Engineer: The target is a putative restriction endonuclease domain-containing protein from Bacillota, and the site spans a helical stretch and neighboring strands and loops.

Target sequence: MEVQLDPKQLERWERIDGVIYDMTPSPSTEHQRIVGRLFRDISGYLKGKTCECFTAPFDVYLDGNKSGNYVQPDITVVCDPSKLRPHGCVGVPDMVVEVLSPATAYKDKTVKLRAYKAAGVREYWIVDPHHQIVEVYRLTDTNVFPTVHNKDETVTVSIFEGLDINLRDIF

Starting minibinder, 81 residues: DRFEELLSAFESALKEGDPRYRYYAHILLSAMFVNGPDAPDDEELNQLYRRVDRASFRGEPPLTPEDFKDIKRLFRRFARQ

A model of the two together, with the target as the first chain:
């Protein structure tokens, strides 16, 4: 269990099931490179479409209010424009991507996985730079079972027709 | 059943010394977290997951037949929720 933190003393933080998490101050170059490449491919596909994608820092209020679960995913995809407010996404995004670091891996694979499923996120990607793999969770399935992909694969984003991500271009 | 297939692959890989057992163990544990409402709060599952992650990530002690038994037992507990 995380130590109780005062968010007024933090530049960046998340709140999940009442627990405040201090965000890693600076991501590595490798982390930023992967986020940028994924964003390039996703945002390129979304050009001219209703859905938009965003990179952190970007506030997401999963419960539709500022008192509930609050996250800053590495990449957020929102297809309902009414959820986009001047200060972030108010409501459940359609897709979330988290790129792991050693400090966050446990949280991303456990606490956030549960929170995103409970909120109704449709697709959740956990990207592991160290092993060069992507775990894909289709969270709306009855029995969610992740698929795991290495860098030699091309992965279709299941909520979109025709968005294929060549993982060689990401890692 | 995909879970049973992965359990069988995990057991076989352990017996043969095939390092892919880490991959199978990781997927099995992740599936428990996503499908079991109490899984995030279960101390035993969390400790096992961290051990599997450490073994895969840092090359620390390999997983054992006891770890397979633990994973199988935990599946029965969380698959019934």
């Amino acid at each position: 269990m995380e130590v109780q933190l005062d968010p007024k003393q933090l530049e960046r933080w998340e709140r999940i099931d009442g627990v405040i998490y201090d965000m890693t101050p600076s991501p590595s170059t490798e982390h930023q490179r992967i986020v940028g490449r994924l964003f390039r491919d996703i945002s390129g596909y979304l050009k001219g479409k209703t859905c938009e994608c965003f990179t952190a820092p970007f506030d997401v209020y999963l419960d539709g209010n500022k008192s509930g679960n609050y996250v800053q995913p590495d990449i957020t995809v929102v297809c309902d424009p009414s959820k986009l407010r001047p200060h972030g996404c108010v409501g459940v995004p359609d897709m979330v991507v988290e790129v792991l670091s050693p400090a966050t891996a446990y949280k991303d694979k456990t606490v956030k996985l549960r929170a995103y499923k409970a909120a109704g996120v449709r697709e959740y990607w956990i990207v592991d730079p160290h092993h060069q793999i992507v775990e894909v969770y289709r969270l709306t399935d009855t029995n969610v079972f992740p698929t795991v992909h290495n860098k030699d694969e091309t992965v279709t984003v299941s909520i979109f027709e025709g968005l294929d991500i060549n993982l060689r271009d990401i890692f | 059943d995909r879970f049973e297939e992965l359990l069988s692959a995990f057991e076989s890989a352990l017996k043969e010394g095939d390092p892919r057992y880490r991959y199978y163990a990781h997927i099995l544990l992740s599936a428990m977290f996503v499908n079991g409402p109490d899984a995030p709060d279960d101390e035993e599952l969390n400790q096992l997951y961290r051990r599997v992650d450490r073994a895969s990530f840092r090359g620390e002690p390999p997983l054992t037949p006891e770890d397979f038994k633990d994973i199988k037992r935990l599946f029965r507990r969380f698959a019934r929720q």

Analyst: All structures and binding outcomes here are computed predictions, not experimental measurements. Initially, the binder's helix 1 rests on target Phe145, helix 2 crosses the site from target Lys109 to Val148, and helix 3 meets target Tyr106 and Lys109.

Engineer: Does the binder substitution Y49D improve or worsen binding?

Analyst: It worsens predicted binding. Tyr49 in helix 3 lies against target Tyr106 and Lys109, whereas the aspartate variant cannot be placed reliably. Burying a negative charge there may be costly.

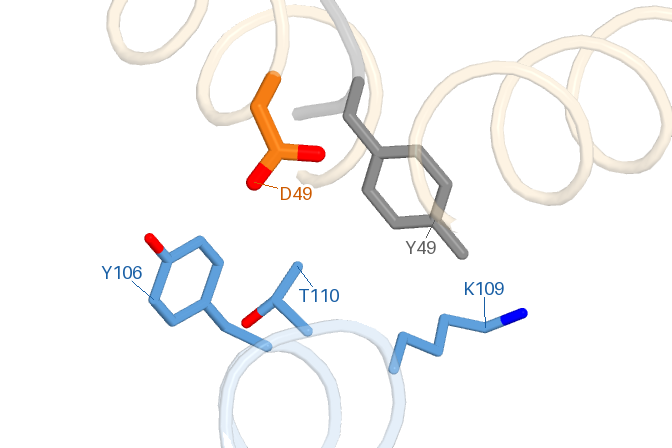
Y49D beside target Tyr106, Lys109 and Thr110, with the old side chain gray, the new one orange and target residues blue. In every panel, a dashed line is a polar contact in that particular model; the text counts only contacts that most of the models share.

Engineer: Is binding preserved in the F3I variant?

Analyst: Yes, essentially preserved in the prediction. Isoleucine in helix 1 meets target Phe145 as phenylalanine does, though binder Leu6 loses touch with that ring. The parent stays unchanged.

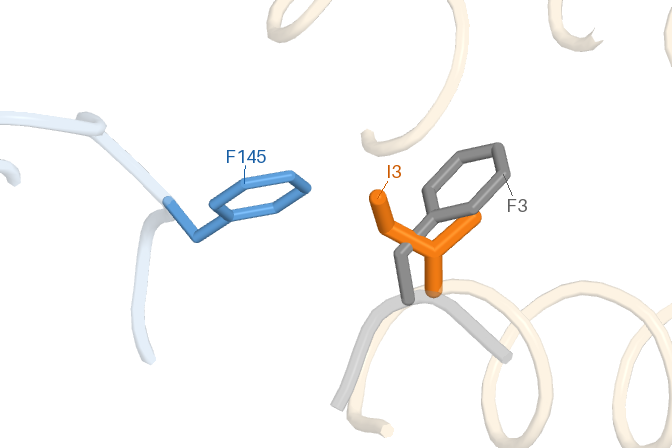
F3I beside target Phe145.

Engineer: Is I27W with N35I predicted to strengthen or weaken binding?

Analyst: To weaken it. In the parent's helix 2, Ile27 contacts target Pro146 and Val148, and Asn35 hydrogen-bonds to the target's Val144 backbone. The variant has no dependable placement. Tryptophan may crowd the surface, and isoleucine's side chain cannot hydrogen-bond, but neither effect is isolated.

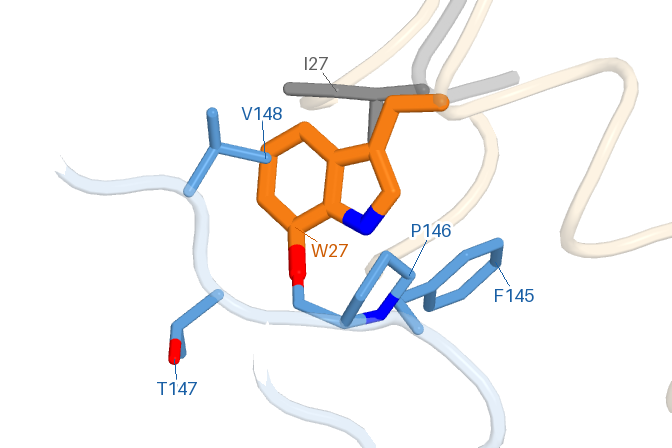
I27W beside target Pro146 and Val148.

Engineer: True or false: relative to the parent, I27A with Y49F would favor binding.

Analyst: False; predicted binding is about the same, so neither is kept. Ala27 only grazes target Pro146, while Phe49 retains target Tyr106 and Lys109 and adds Thr110. Binder Leu6 and Val34 also lose interactions, so gains and losses may cancel.

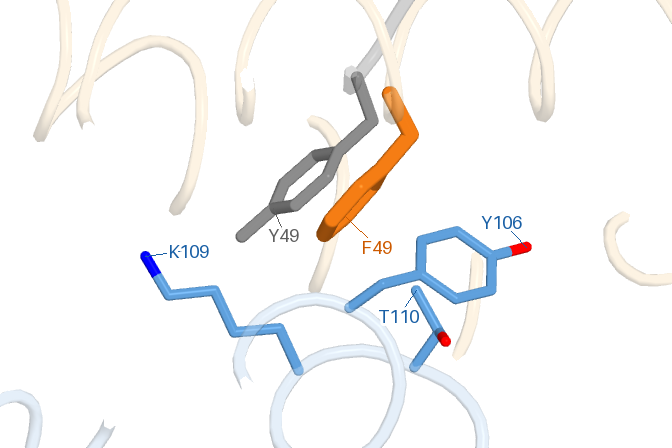
Y49F beside target Tyr106, Lys109 and Thr110.

Engineer: Is the variant with F3Y, Y23R and V34A a stronger binder?

Analyst: No, it is expected to bind about as well, and the parent stands. Tyr3 still meets target Phe145. In helix 2, Arg23 merely brushes target Val148, which tyrosine rests against. Ala34 keeps target Leu113 and Val144, trading packing against Lys117 for Tyr137.

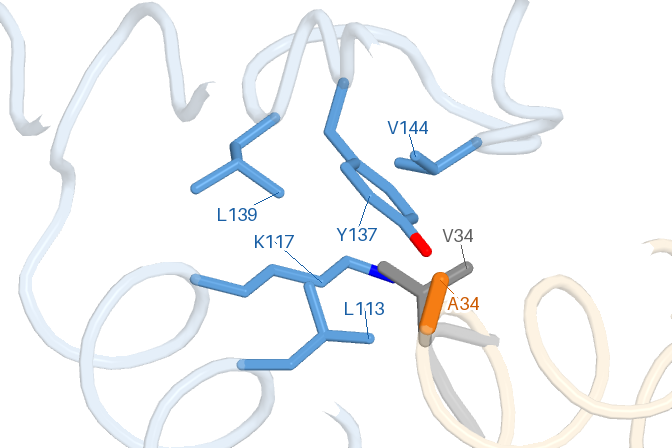
V34A beside target Leu113, Lys117, Tyr137 and Val144.

Engineer: Can you tell me whether A31V improves or worsens binding?

Analyst: It improves predicted binding. Ala31 in helix 2 contacts target Phe145, and valine reaches Pro146 too. Its extra methyl groups probably cover this nonpolar loop surface better. This variant becomes the parent.

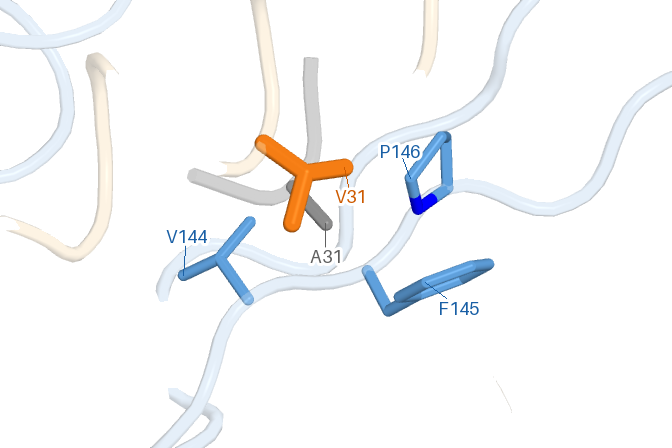
A31V beside target Phe145 and Pro146.

Engineer: Is binding preserved with V34Y, N35W and P37W?

Analyst: No, predicted binding is greatly reduced. The parent's Val34 nestles among target Leu113, Lys117 and Val144, its Asn35 bonds to the Val144 backbone, and its loop residue Pro37 skims target Arg114. No convincing complex emerges for the variant, perhaps because three large rings cannot fit.

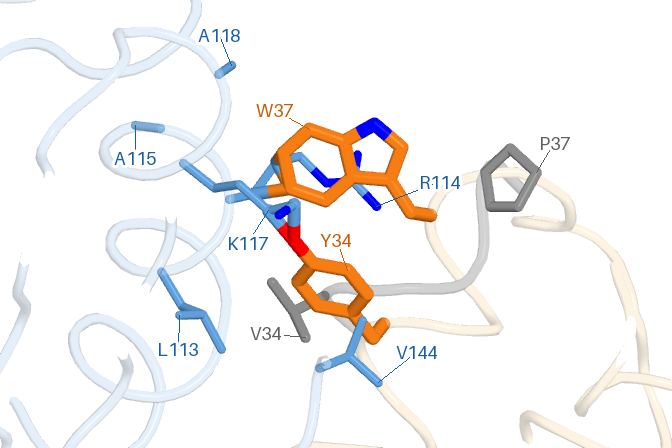
V34Y and P37W beside target Leu113, Arg114, Lys117 and Val144.

Engineer: Are S30E, N35V and D53F together predicted to strengthen or weaken binding?

Analyst: To weaken it. Ser30 in helix 2 lightly touches target Lys109, Leu113 and Tyr137, and Asp53 in helix 3 grazes target Ala105 and Tyr106. The variant's placement is uncertain. Burying glutamate or losing Asn35's hydrogen bond could be responsible, but the substitutions cannot be separated.

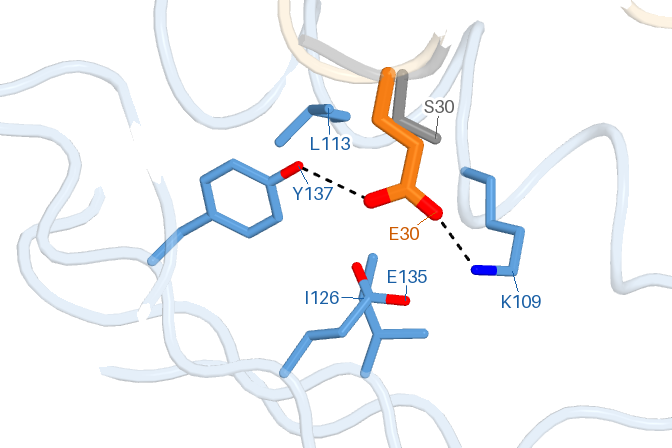
S30E beside target Lys109, Leu113, Glu135 and Tyr137.

Engineer: True or false: F57Y would favor binding over the parent.

Analyst: True, as modelled. Phe57 in helix 3 contacts only target Ala105. Tyrosine adds target Leu100, Lys109, Asp128 and His131, hydrogen-bonding to Asp128. Its hydroxyl plausibly anchors the ring, outweighing binder Val31's lost contact with target Pro146. F57Y is carried forward.

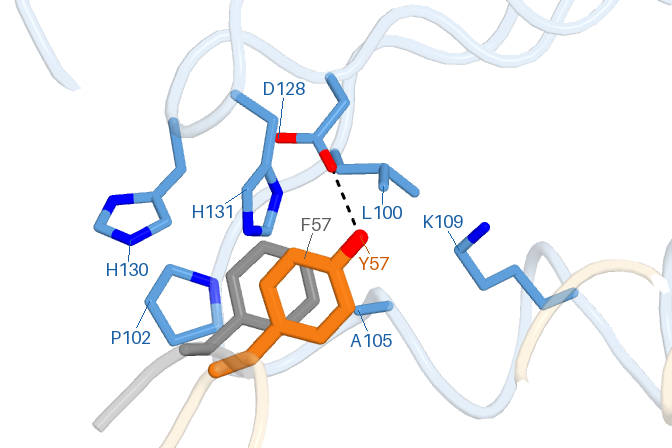
F57Y beside target Leu100, Ala105, Asp128 and His131.

Engineer: Is the G36L variant a stronger binder?

Analyst: No, it is predicted to bind about as well, and is set aside. This loop position hydrogen-bonds to target Arg114 through its backbone, which either residue can do. Binder Pro37 gains a backbone bond to Arg114, while binder Tyr49 loses target Lys109.

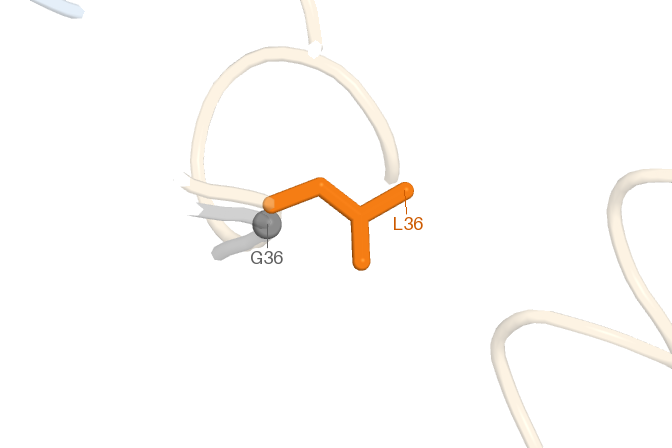
G36L, with no target residue near enough to draw.

Engineer: Does Y49A with R50K improve or worsen binding?

Analyst: The pair improves predicted binding, and both are kept. Ala49 retains target Tyr106 but gives up Lys109 and Thr110, while Lys50 meets Tyr106 as arginine does. Binder Ser30 takes over from Tyr49 in bonding to the target's Lys109 backbone, and binder Val34 loses its bond to Lys117. These contacts don't clearly explain the gain.

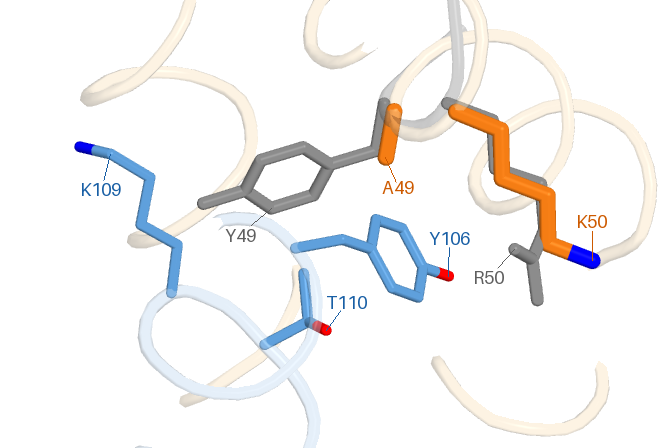
Y49A and R50K beside target Tyr106, Lys109 and Thr110.

Engineer: Is binding preserved with V34A alone?

Analyst: No, it is predicted to fall sharply. Alanine keeps target Leu113 and Val144 but swaps packing against Lys117 for a backbone hydrogen bond. Binder Phe33 and Gly36 lose their backbone bonds to target Arg114, so valine may position this segment. The earlier variant containing V34A looks neutral, suggesting the cost depends on the surrounding sequence.

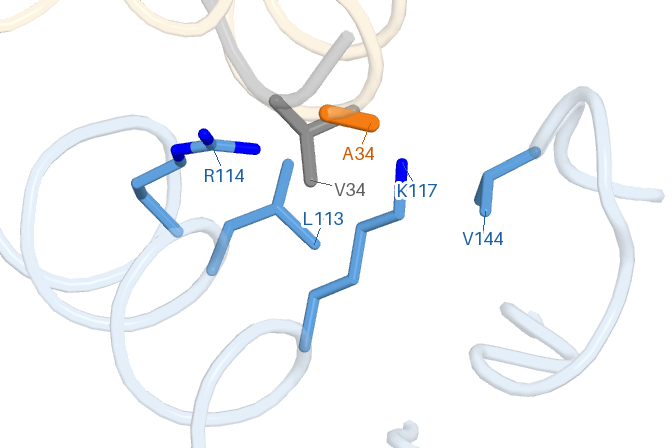
V34A beside target Leu113, Arg114, Lys117 and Val144.

Engineer: Is Y23L predicted to strengthen or weaken binding?

Analyst: To strengthen it, so it joins the parent. Leucine keeps target His131 and Ile133 but leaves Val148. Binder Val31 replaces Ile27 against target Pro146, binder Gln81 bonds to target Asn143, and binder Asn46 and Lys50 lose target Tyr106. The smaller side chain may let the binder settle differently.

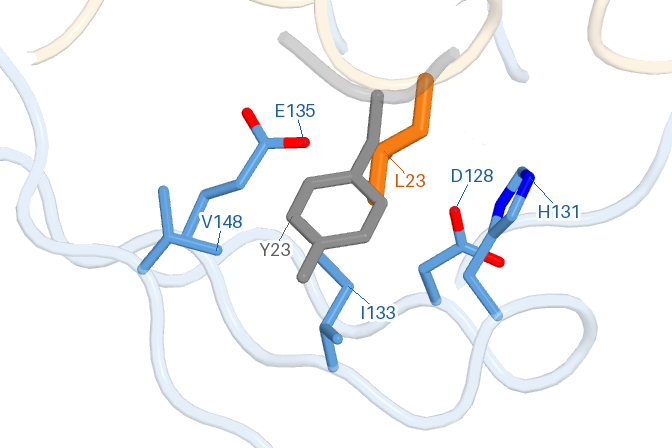
Y23L beside target His131, Ile133 and Val148.

Engineer: True or false: H26T, D53F and A55V together would favor binding.

Analyst: True in the prediction, and all three are kept. Thr26 in helix 2 hydrogen-bonds to target Lys109, where histidine only leans against it. Phe53 gives up aspartate's bond to the target's Tyr106 backbone but covers Ala105, Tyr106, Lys109 and Thr110, whose carbon-rich parts probably suit a ring. Position 55 makes no lasting contact either way. No single substitution can be credited.

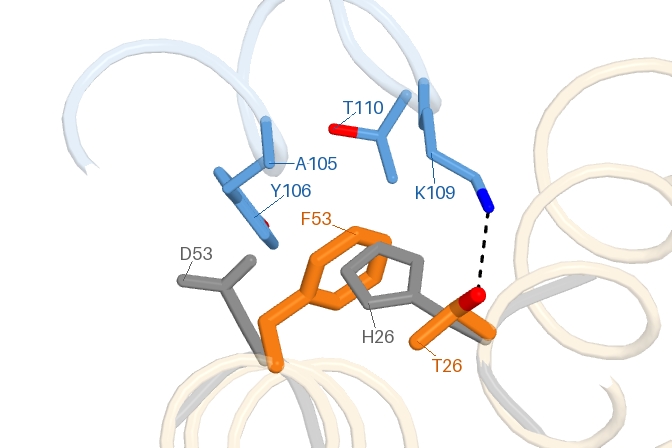
D53F and H26T beside target Ala105, Tyr106, Lys109 and Thr110.

Engineer: Is the variant with D1M, P40K and R58E a stronger binder?

Analyst: No, it is computed to be weaker. All three sit in loops. Met1 newly brushes target Phe145 and Pro146, Lys40 keeps target Arg114, and Glu58 still grazes target Pro102. Binder Arg2 and Phe3 lose their packing against Phe145, and Phe33 its bond to Arg114, which may explain the decline.

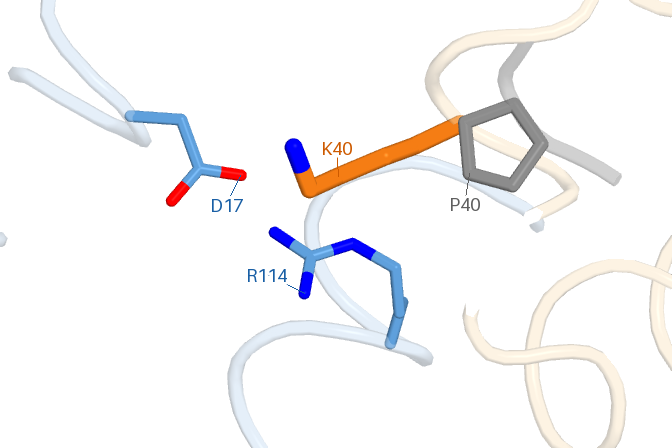
P40K beside target Asp17 and Arg114.

Engineer: Does R2L with V34P improve or worsen binding?

Analyst: It greatly worsens predicted binding. The parent's Arg2 lies on target Phe145 and bonds to the Pro146 backbone, while its Val34 sits among target Leu113, Lys117 and Val144. The variant finds no reliable placement. Proline may distort helix 2, though losing arginine could also matter.

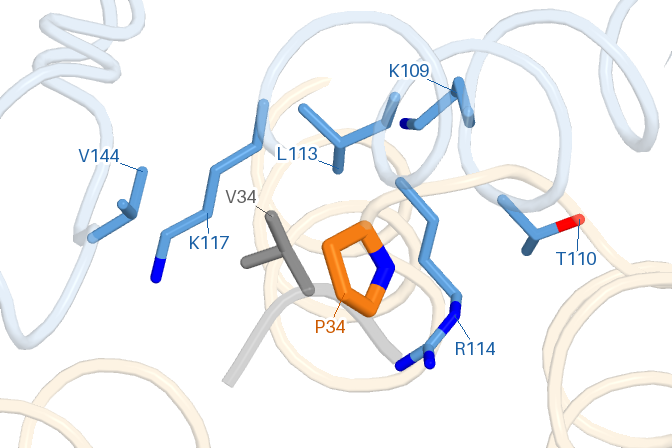
V34P, overlaid on the parent's pose, beside target Leu113, Lys117 and Val144.

Engineer: Is binding preserved with F33Y, P40K and Q47R?

Analyst: Yes, predicted binding is essentially preserved, and the parent stands. Tyr33 in helix 2 keeps target Thr110 but loses Arg114. Lys40 contacts Arg114 as proline does, and position 47 in helix 3 still lacks a steady partner.

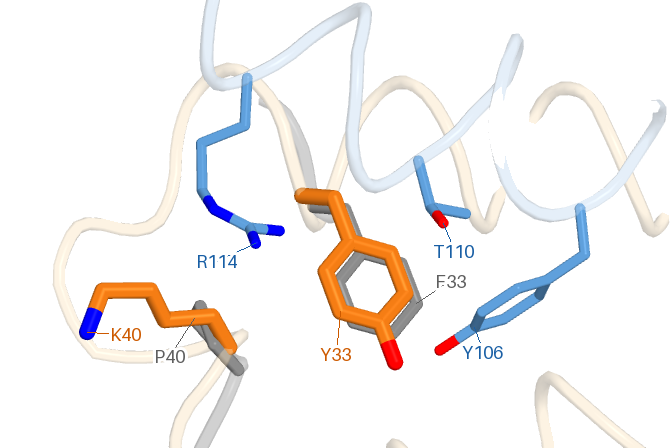
F33Y and P40K beside target Tyr106, Thr110 and Arg114.

Engineer: Which design is best overall?

Analyst: The one carrying Y23L, H26T, A31V, Y49A, R50K, D53F, A55V and F57Y. It is predicted to bind far better than the start, with a confidently modelled interface.

Final sequence: DRFEELLSAFESALKEGDPRYRLYATILLSVMFVNGPDAPDDEELNQLAKRVFRVSYRGEPPLTPEDFKDIKRLFRRFARQ

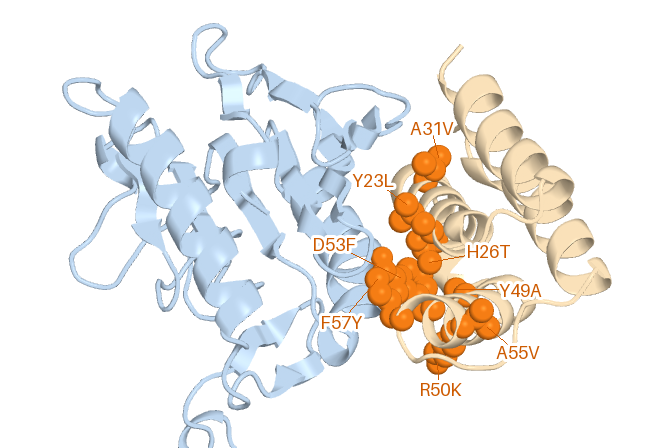
The final complex, with the target pale blue, the binder pale orange and side chains differing from the start as orange spheres.

Engineer: What does this target want from a binder?

Analyst: The predictions favor compact nonpolar side chains on helix 2: Leu23 against target His131 and Ile133, Val31 against Phe145, and Val34 among Leu113, Lys117 and Val144. Binder Arg2, Phe3 and Leu6 also cover Phe145. On helix 3, they favor Tyr57 bonding to target Asp128 and, within combined substitutions, a small residue at 49 and an aromatic at 53. Binder Thr26 and Ser30 supply hydrogen bonds to target Lys109, and binder Asn35 to the target's Val144 backbone.

They disfavor aspartate at 49 and, depending on context, alanine at 34. With less certainty about individual causes, they also disfavor combinations that replace Asn35, put rings or proline at 34, or loosen helix 1 from target Phe145.